# Designing a minibinder for a polymerase beta nucleotidyltransferase domain

The target is a polymerase beta nucleotidyltransferase domain-containing protein from the Parcubacteria group.

Target sequence: MKEADKNKIAEIMENHGVIVGYLFGSVMRGTMGPRSDIDVAVFFDNTQIPETEQFKETLALSADIAQAFSVENVDVINLNSQTNPVLRYEAVVNGEAIFVKDPSVKTQLARAILREYENTRYLRETSYRILREQIKSGLFGRAPVKSQSYVSTQ

Starting binder: MSEEERRKVEEVIRELSEEYGVPEDFVRQFYEILAKQNPELKKIYGLRVFKHLFEEALYYYLQ

Backbone model:
Amino acid sequence: MKEADKNKIAEIMENHGVIVGYLFGSVMRGTMGPRSDIDVAVFFDNTQIPETEQFKETLALSADIAQAFSVENVDVINLNSQTNPVLRYEAVVNGEAIFVKDPSVKTQLARAILREYENTRYLRETSYRILREQIKSGLFGRAPVKSQSYVSTQ
Amino acid sequence: MSEEERRKVEEVIRELSEEYGVPEDFVRQFYEILAKQNPELKKIYGLRVFKHLFEEALYYYLQ
């Protein structure tokens, strides 16, 4: 994505009361809901956009970006309300910060997300172990194998 | 678990089974074991995190 395109998205984010905004890749598309051409995560200023209005604001922000780039869908993750620590980690750590109104807020958000992600370490390691044990057991036939559609579409 | 909640869980299991070509019972057992060992999955994280954890585990296994 071009730098001018990122700047345009950042201007739209600013107009919607965003303090920190991220652009992140389509690798998380299957876990973030509907198919989208552009994925963003935003942290709203609660004093400008009260929590009760933030869902409507995500829809308005999504619509403005979609119109600006003539794309069908834009997925907007509200970091103020999103509780999924894995999704928050992917958006903030593996994403690119394209709008930062307050760098101290960005730093605080990143620290919280890293700690939340570390707190899920046992859960993530448990999931890896369970999968491996199920495959080794042979109860379900052949182990999953790489396929062109499985790997290339993820 | 409510009937509606169980239907939502089964829907995600079916989606993962179809998307990745694994038996539904494989995905269901994965969910049940993970949820039993980690009550936070149901209480805090929900089905979106479950789906992600399954996909991530499968992705790393296939590397």

All structures and outcomes here come from computer predictions assessed at the interface, not from measurements.

## Round 1: His52Gln and Tyr60His

Q: What do His52Gln and Tyr60His, both in the binder's third helix, do to the starting design?

A: The pair is superior by the score and becomes the current lead. His52 lay against target Val86, whereas Gln52 hydrogen-bonds to target Thr83 and touches Asn84, a plausible benefit of its flexible amide. His60 keeps the old tyrosine's contact with target Tyr128.

The binder also shifts. Its Glu56 trades a hydrogen bond to target Tyr128 for contact with Val86, while its Tyr45 and Val49 leave target Pro85 and Asn84, respectively. Neither change can be credited alone.

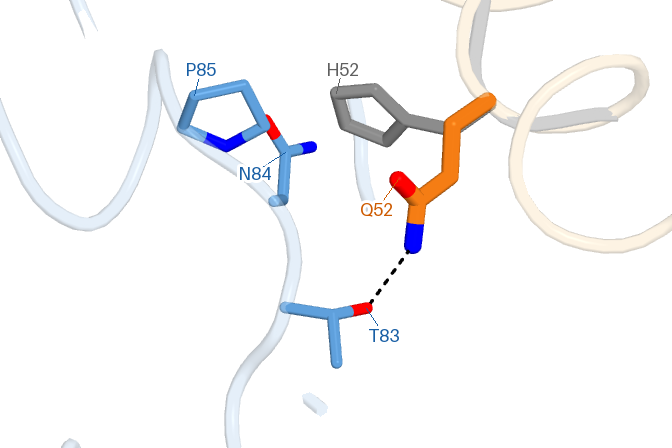
His52Gln near target Thr83, Asn84 and Pro85, with the old binder laid onto the new pose (old side chain gray, new orange, target residues blue). These views use one predicted model apiece and draw its polar contacts as dashes; some don't hold up in repeat predictions, and the text doesn't count them.

## Round 2: Leu53Ile and Leu58Gln

Q: How does the third helix respond to Leu53Ile and Leu58Gln?

A: The result is far inferior, with no reliable placement on the target. In the current lead, Leu53 rests on target Leu123, Arg124 and Ser127, and Leu58 on target Leu131. Isoleucine branches closer to the backbone and glutamine is polar, so either could spoil this packing.

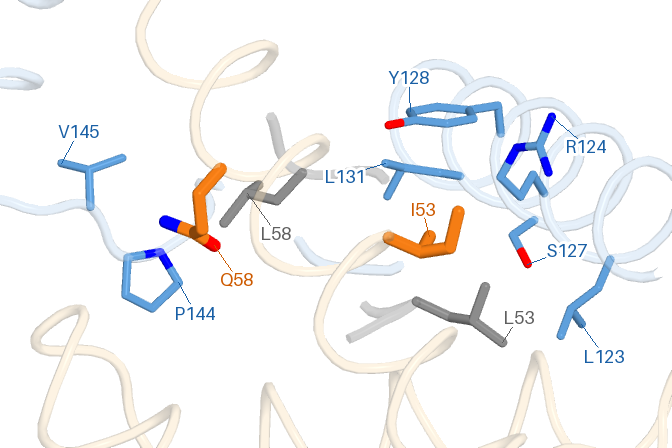
Leu53Ile and Leu58Gln beside target Leu123, Arg124, Ser127 and Leu131.

## Round 3: Gln29Leu and Leu53Ile

Q: What if Leu53Ile comes with Gln29Leu, in the second helix?

A: By the score this is far inferior, and the binding position is uncertain. Gln29 touches target Phe140 and hydrogen-bonds to Gln134, which a leucine side chain cannot do. Ile53 appears in both poor variants, making it suspect, though it is never tested alone.

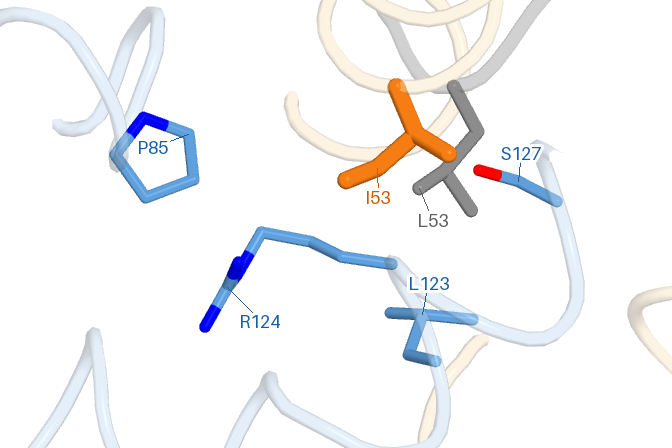
Leu53Ile among target Pro85, Leu123, Arg124 and Ser127.

## Round 4: Phe26Tyr and Phe30Val

Q: How do Phe26Tyr and Phe30Val in the second helix fare?

A: They prove far inferior, leaving no trustworthy complex. Binder Phe26 nestles among target Leu131, Gln134, Ile135 and Phe140, while binder Phe30 covers target Ser127, Ile130 and Leu131. Tyrosine may push a hydroxyl into a largely oily patch, and valine may leave a gap.

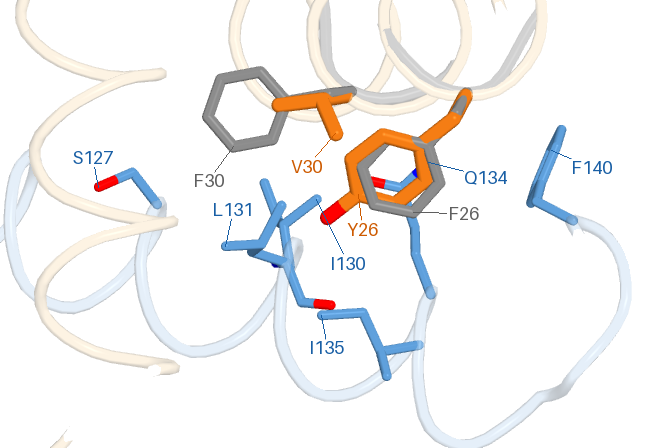
Phe26Tyr and Phe30Val laid onto the earlier pose, near target Ile130, Leu131, Gln134 and Phe140.

## Round 5: Leu34Met and Arg48Ile

Q: What follows from Leu34Met in the second helix and Arg48Ile in the third?

A: The design is far inferior to the current lead, and its docking is unresolved. Leu34 meets target Ile130, and Arg48 only grazes target Thr83. These modest contacts do not explain so large a drop.

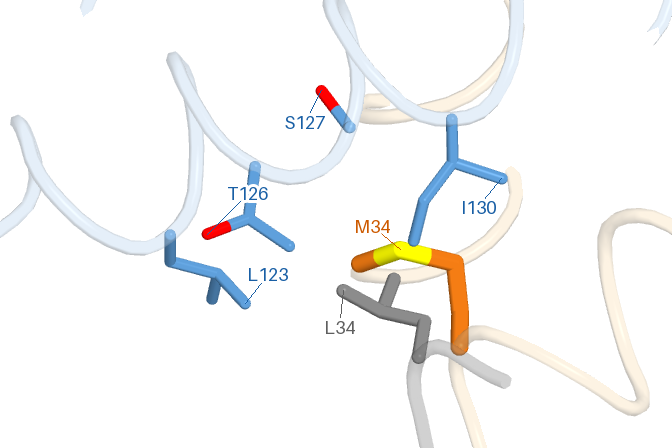
Leu34Met near target Leu123, Thr126, Ser127 and Ile130.

## Round 6: Gly21Asp and Asn38Met

Q: What is the effect of two loop changes, Gly21Asp and Asn38Met?

A: The score rates them inferior. Asp21 forms a salt bridge with target Arg142 where glycine had no stable contact, and Met38 touches target Leu123 just as asparagine did. The contacts do not account for the loss, though the loop may need glycine's backbone freedom.

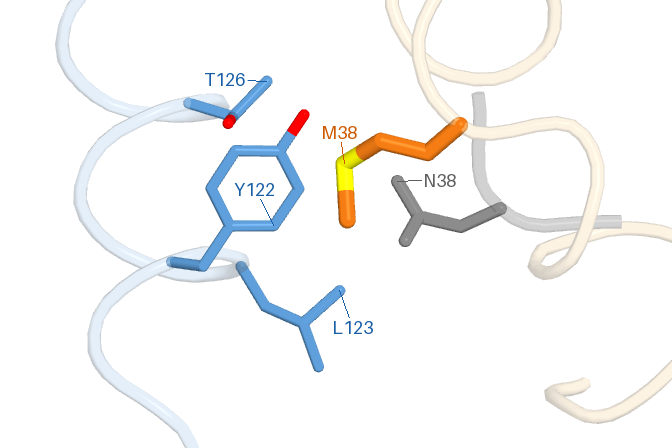
Asn38Met beside target Tyr122, Leu123 and Thr126.

## Round 7: Phe26Val and His60Phe

Q: How does the binder do with Phe26Val and His60Phe?

A: It comes out far inferior, without a dependable binding arrangement. Valine is probably too small to span Phe26's patch, from target Leu131 to Phe140. Position 60 has already met target Tyr128 with two different rings, so suspicion falls more on position 26.

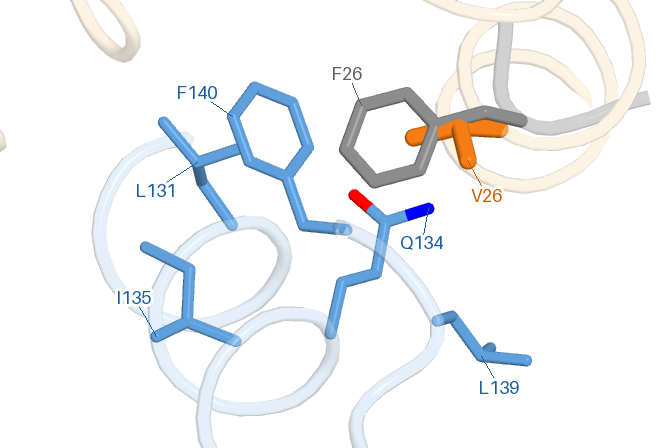
Phe26Val facing target Leu131, Gln134, Ile135 and Phe140.

## Round 8: Asn38His and Leu58Phe

Q: What happens when Asn38His and Leu58Phe introduce two rings?

A: A far inferior design results, and the prediction cannot place it with confidence. Asn38 touches target Leu123, and Leu58 touches target Leu131. Phenylalanine stays hydrophobic but may be too bulky at 58; histidine's share is unknown.

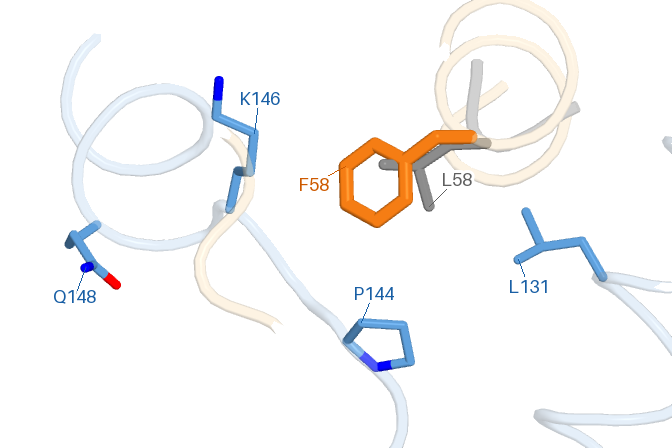
Leu58Phe near target Leu131, Pro144, Lys146 and Gln148.

## Round 9: Leu34Glu and Tyr61Met

Q: Where do Leu34Glu and Tyr61Met leave the design?

A: Far inferior by the score, with its orientation in doubt. Leu34 and Tyr61 lie against target Ile130 and Ile135, respectively. Glutamate's charge is a poor match for a hydrocarbon neighbour, and methionine lacks tyrosine's broad face.

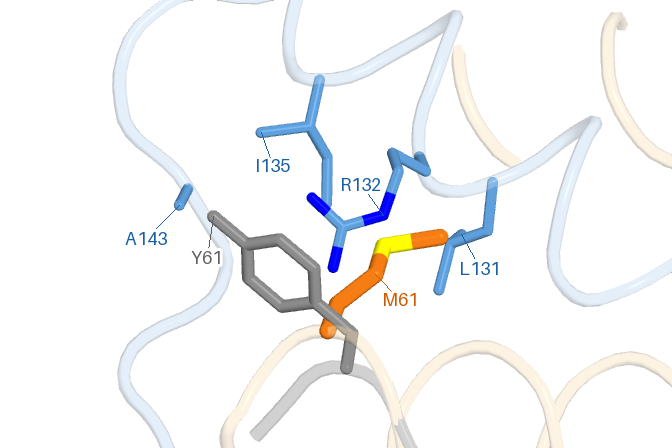
Tyr61Met laid onto the earlier pose, near target Leu131, Arg132 and Ile135.

## Round 10: Leu34Phe and Glu56Lys

Q: What do Leu34Phe and the charge reversal Glu56Lys bring?

A: This pair is far inferior and yields no convincing fit. Glu56 contacts target Val86, and a lysine there might be repelled by nearby target Arg124. Flexible, charged and aromatic replacements for Leu34 have all fared badly, hinting that leucine's shape matters against target Ile130.

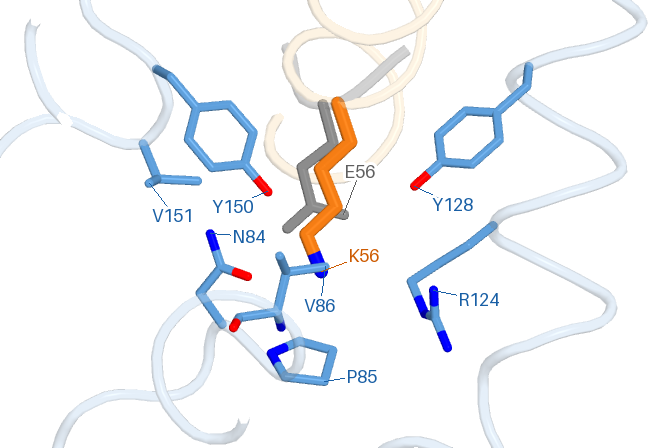
Glu56Lys laid onto the earlier pose, near target Asn84, Val86, Arg124 and Tyr128.

## Round 11: Gln29Arg and Leu62Gln

Q: How do Gln29Arg and Leu62Gln, near the binder's end, compare with the current lead?

A: They are inferior by the score. Arg29 still touches target Gln134 and Phe140 but loses the hydrogen bond to Gln134, a possible cause. Gln62 brushes target Val145 and Lys146, where leucine had no lasting contact. The binder shifts, adding a backbone hydrogen bond from its Phe30 to target Gln134 and contact between its Leu34 and target Thr126, but these do not compensate.

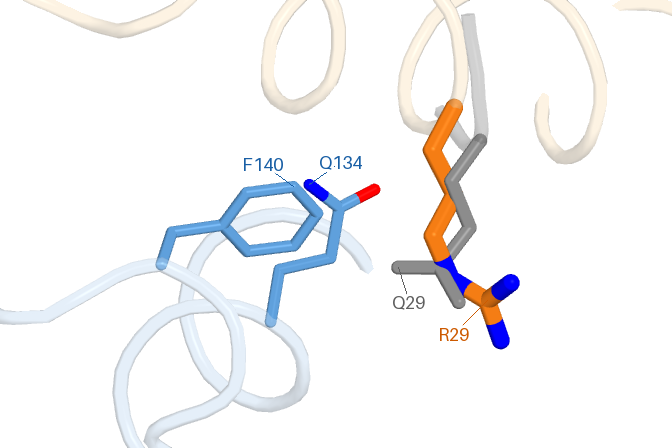
Gln29Arg beside target Gln134 and Phe140.

## Round 12: Gln52Arg and Glu56Lys

Q: What comes of Gln52Arg and Glu56Lys, a helical turn apart?

A: The outcome is far inferior, and no binding mode is credible. Both replace side chains that meet the target stretch from Thr83 to Val86, including Gln52 with its hydrogen bond. Two long, positive side chains may crowd this spot or repel each other.

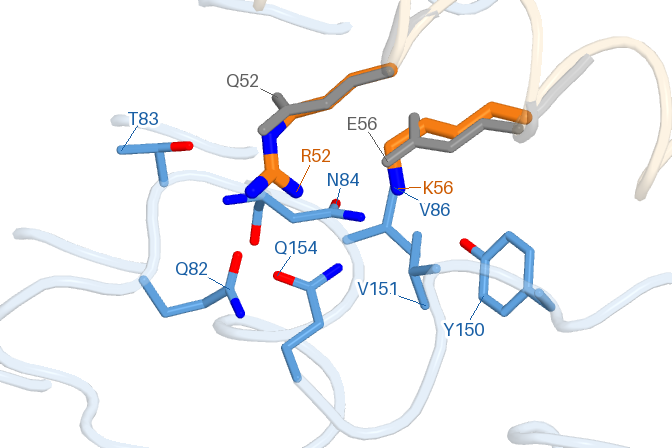
Gln52Arg and Glu56Lys laid onto the earlier pose, near target Thr83, Asn84 and Val86.

## Round 13: Glu56Asp and Tyr59Asn

Q: What does shortening two side chains, with Glu56Asp and Tyr59Asn, do?

A: The score finds it superior, so both changes join the current lead. Asp56 keeps the contact with target Val86 and adds a hydrogen bond to target Asn84, perhaps because its shorter reach suits the gap. Asn59 gives up tyrosine's contacts with target Thr31 and Tyr150 and holds no steady partner. The new bond is a plausible, unisolated source of the gain.

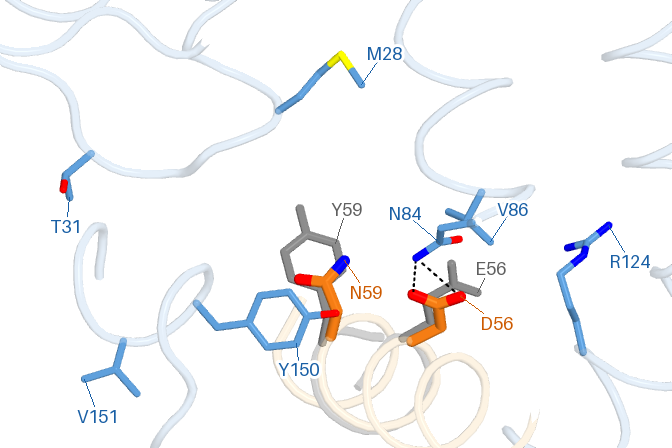
Glu56Asp and Tyr59Asn near target Thr31, Asn84, Val86 and Tyr150.

## Round 14: Tyr20Gln and Ala57Phe

Q: How do Tyr20Gln in the first helix and Ala57Phe in the third turn out?

A: They are far inferior, and the binder's placement becomes unreliable. Tyr20 has no regular target contact in the current lead, but Ala57 sits close against target Ser127, Tyr128 and Leu131. There is probably no room for a ring.

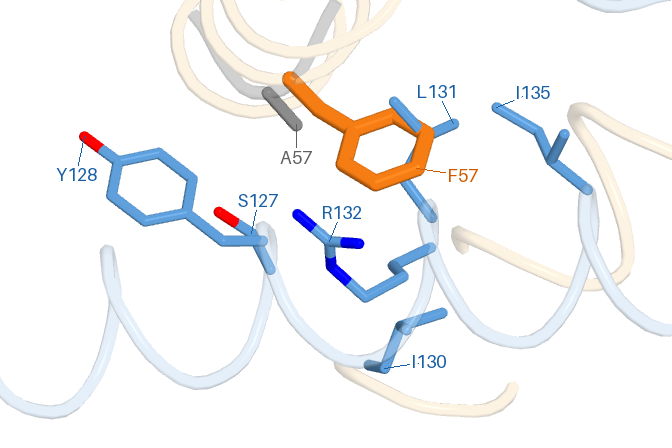
Ala57Phe laid onto the earlier pose, facing target Ser127, Tyr128 and Leu131.

## Round 15: Ala57Glu and Leu58Met

Q: What about the adjacent changes Ala57Glu and Leu58Met?

A: By the score they are far inferior, with no well-defined complex. Glutamate brings both bulk and charge into alanine's snug site. Methionine may also fit less well than Leu58, which now touches target Leu131 and Pro144.

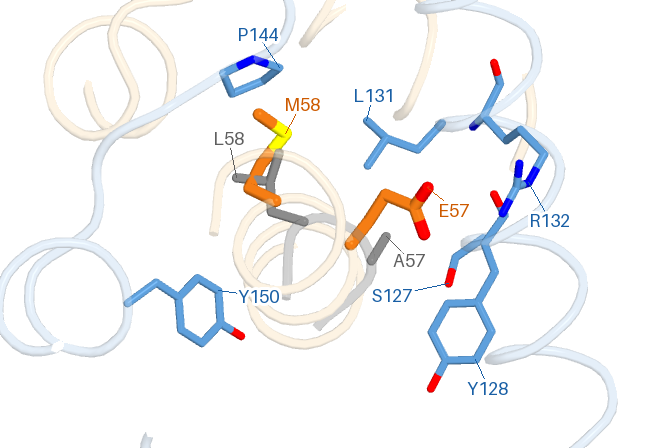
Ala57Glu and Leu58Met laid onto the earlier pose, near target Ser127, Tyr128, Leu131 and Pro144.

## Round 16: Gln29Ala and Asp56Lys

Q: How does the current lead respond to Gln29Ala and Asp56Lys?

A: The variant is far inferior and cannot be positioned with any certainty. The changes remove the side chains that hydrogen-bond to target Gln134 and Asn84. Lysine at 56 has now accompanied a large drop with three different partners, suggesting that its length or charge is unsuitable.

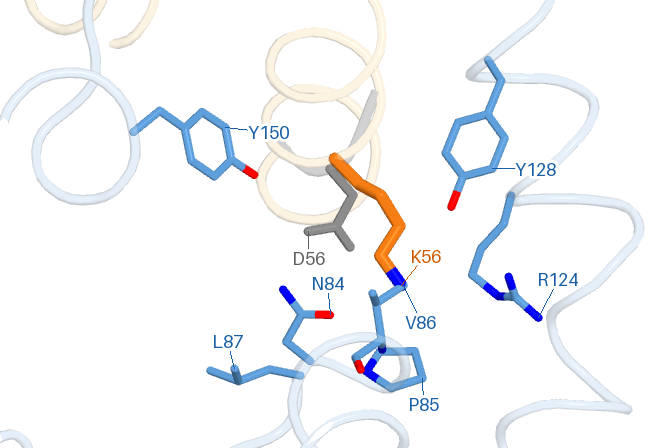
Asp56Lys laid onto the earlier pose, near target Asn84, Val86 and Arg124.

## Round 17: Asn59Ala and Tyr61Glu

Q: What results from Asn59Ala and Tyr61Glu, late in the third helix?

A: The pair ranks as inferior. Ala59 picks up contact with target Gln154, and Glu61 touches target Leu131 and forms a salt bridge with Arg132. However, target Ile135 loses its contacts with both binder position 61 and binder Phe26. That hydrophobic cover may be worth more than the charge pair.

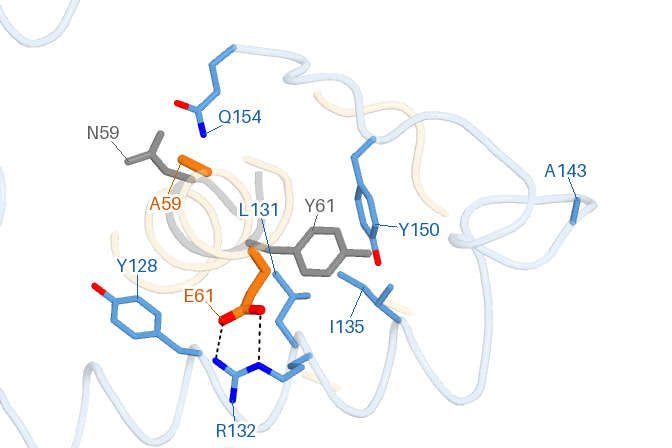
Asn59Ala and Tyr61Glu near target Leu131, Arg132, Ile135 and Gln154.

## Round 18: Pro23Arg and Ala57Met

Q: What happens with the loop change Pro23Arg alongside Ala57Met?

A: The score marks this far inferior, and where the binder sits is unclear. Pro23 only skims target Phe140, although it may shape its loop. Methionine is another larger residue at 57 to appear in a poor design, consistent with limited room against the target helix.

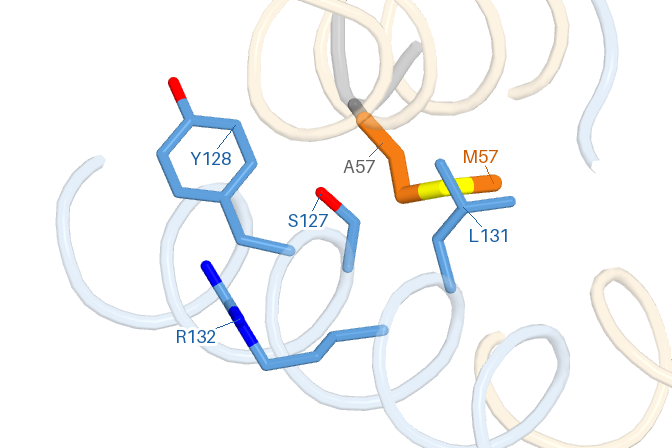
Ala57Met laid onto the earlier pose, facing target Ser127, Tyr128 and Leu131.

## Round 19: Asn38Tyr and Asp56Asn

Q: What do Asn38Tyr in a loop and Asp56Asn in the third helix do?

A: Together they are far superior by the score and form the new current lead. Asn38 touched only target Leu123; Tyr38 spreads across target Tyr122, Leu123 and Thr126 and hydrogen-bonds to Thr126. Asn56 keeps the bond to target Asn84 and the contact with Val86, so a negative charge appears unnecessary. Binder Gln37 loses its hydrogen bond to target Arg129.

Tyrosine's combination of ring and hydroxyl, which methionine and histidine lack, may explain the gain, though the two changes are not tested separately.

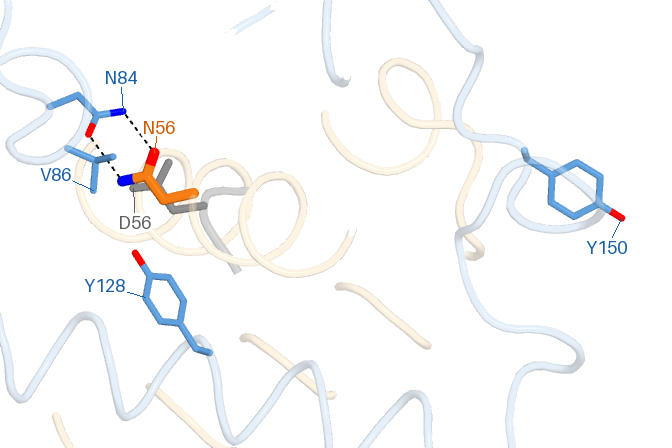
Asp56Asn near target Asn84, Val86, Tyr128 and Tyr150.

## The resulting design

The round 19 design is the best overall, far superior to the start by the score, with a confidently predicted interface. It carries Asn38Tyr, His52Gln, Glu56Asn, Tyr59Asn and Tyr60His. In this model, binder Asn59 also hydrogen-bonds to target Thr31, and binder Arg48 to target Thr83.

Final binder: MSEEERRKVEEVIRELSEEYGVPEDFVRQFYEILAKQYPELKKIYGLRVFKQLFENALNHYLQ

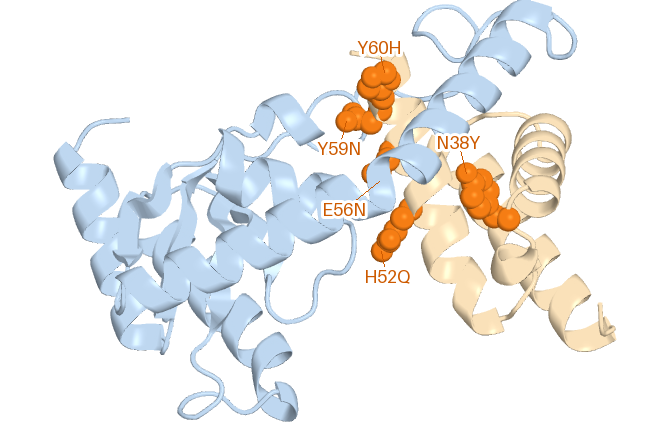
The whole final complex, with the target pale blue, the binder pale orange and side chains that differ from the start as orange spheres.

## What this target wants from a binder

The predictions favor close hydrophobic packing along the target helix from Tyr122 to Ile135. On the binder, that means phenylalanines at 26 and 30, leucines at 34, 53 and 58, a small alanine at 57, and rings at 60 and 61 against target Tyr128 and Ile135. Tyrosine at 38 extends this surface and adds a hydrogen bond.

Around that core, they favor neutral amides: binder Gln29 for target Gln134, Gln52 for target Thr83, and a short Asn56 for target Asn84.

They disfavor enlarging Ala57, placing lysine at 56, reshaping the core leucines and phenylalanines, and trading hydrophobic cover for a salt bridge. Because every change comes paired with another, these preferences for single positions remain inferences.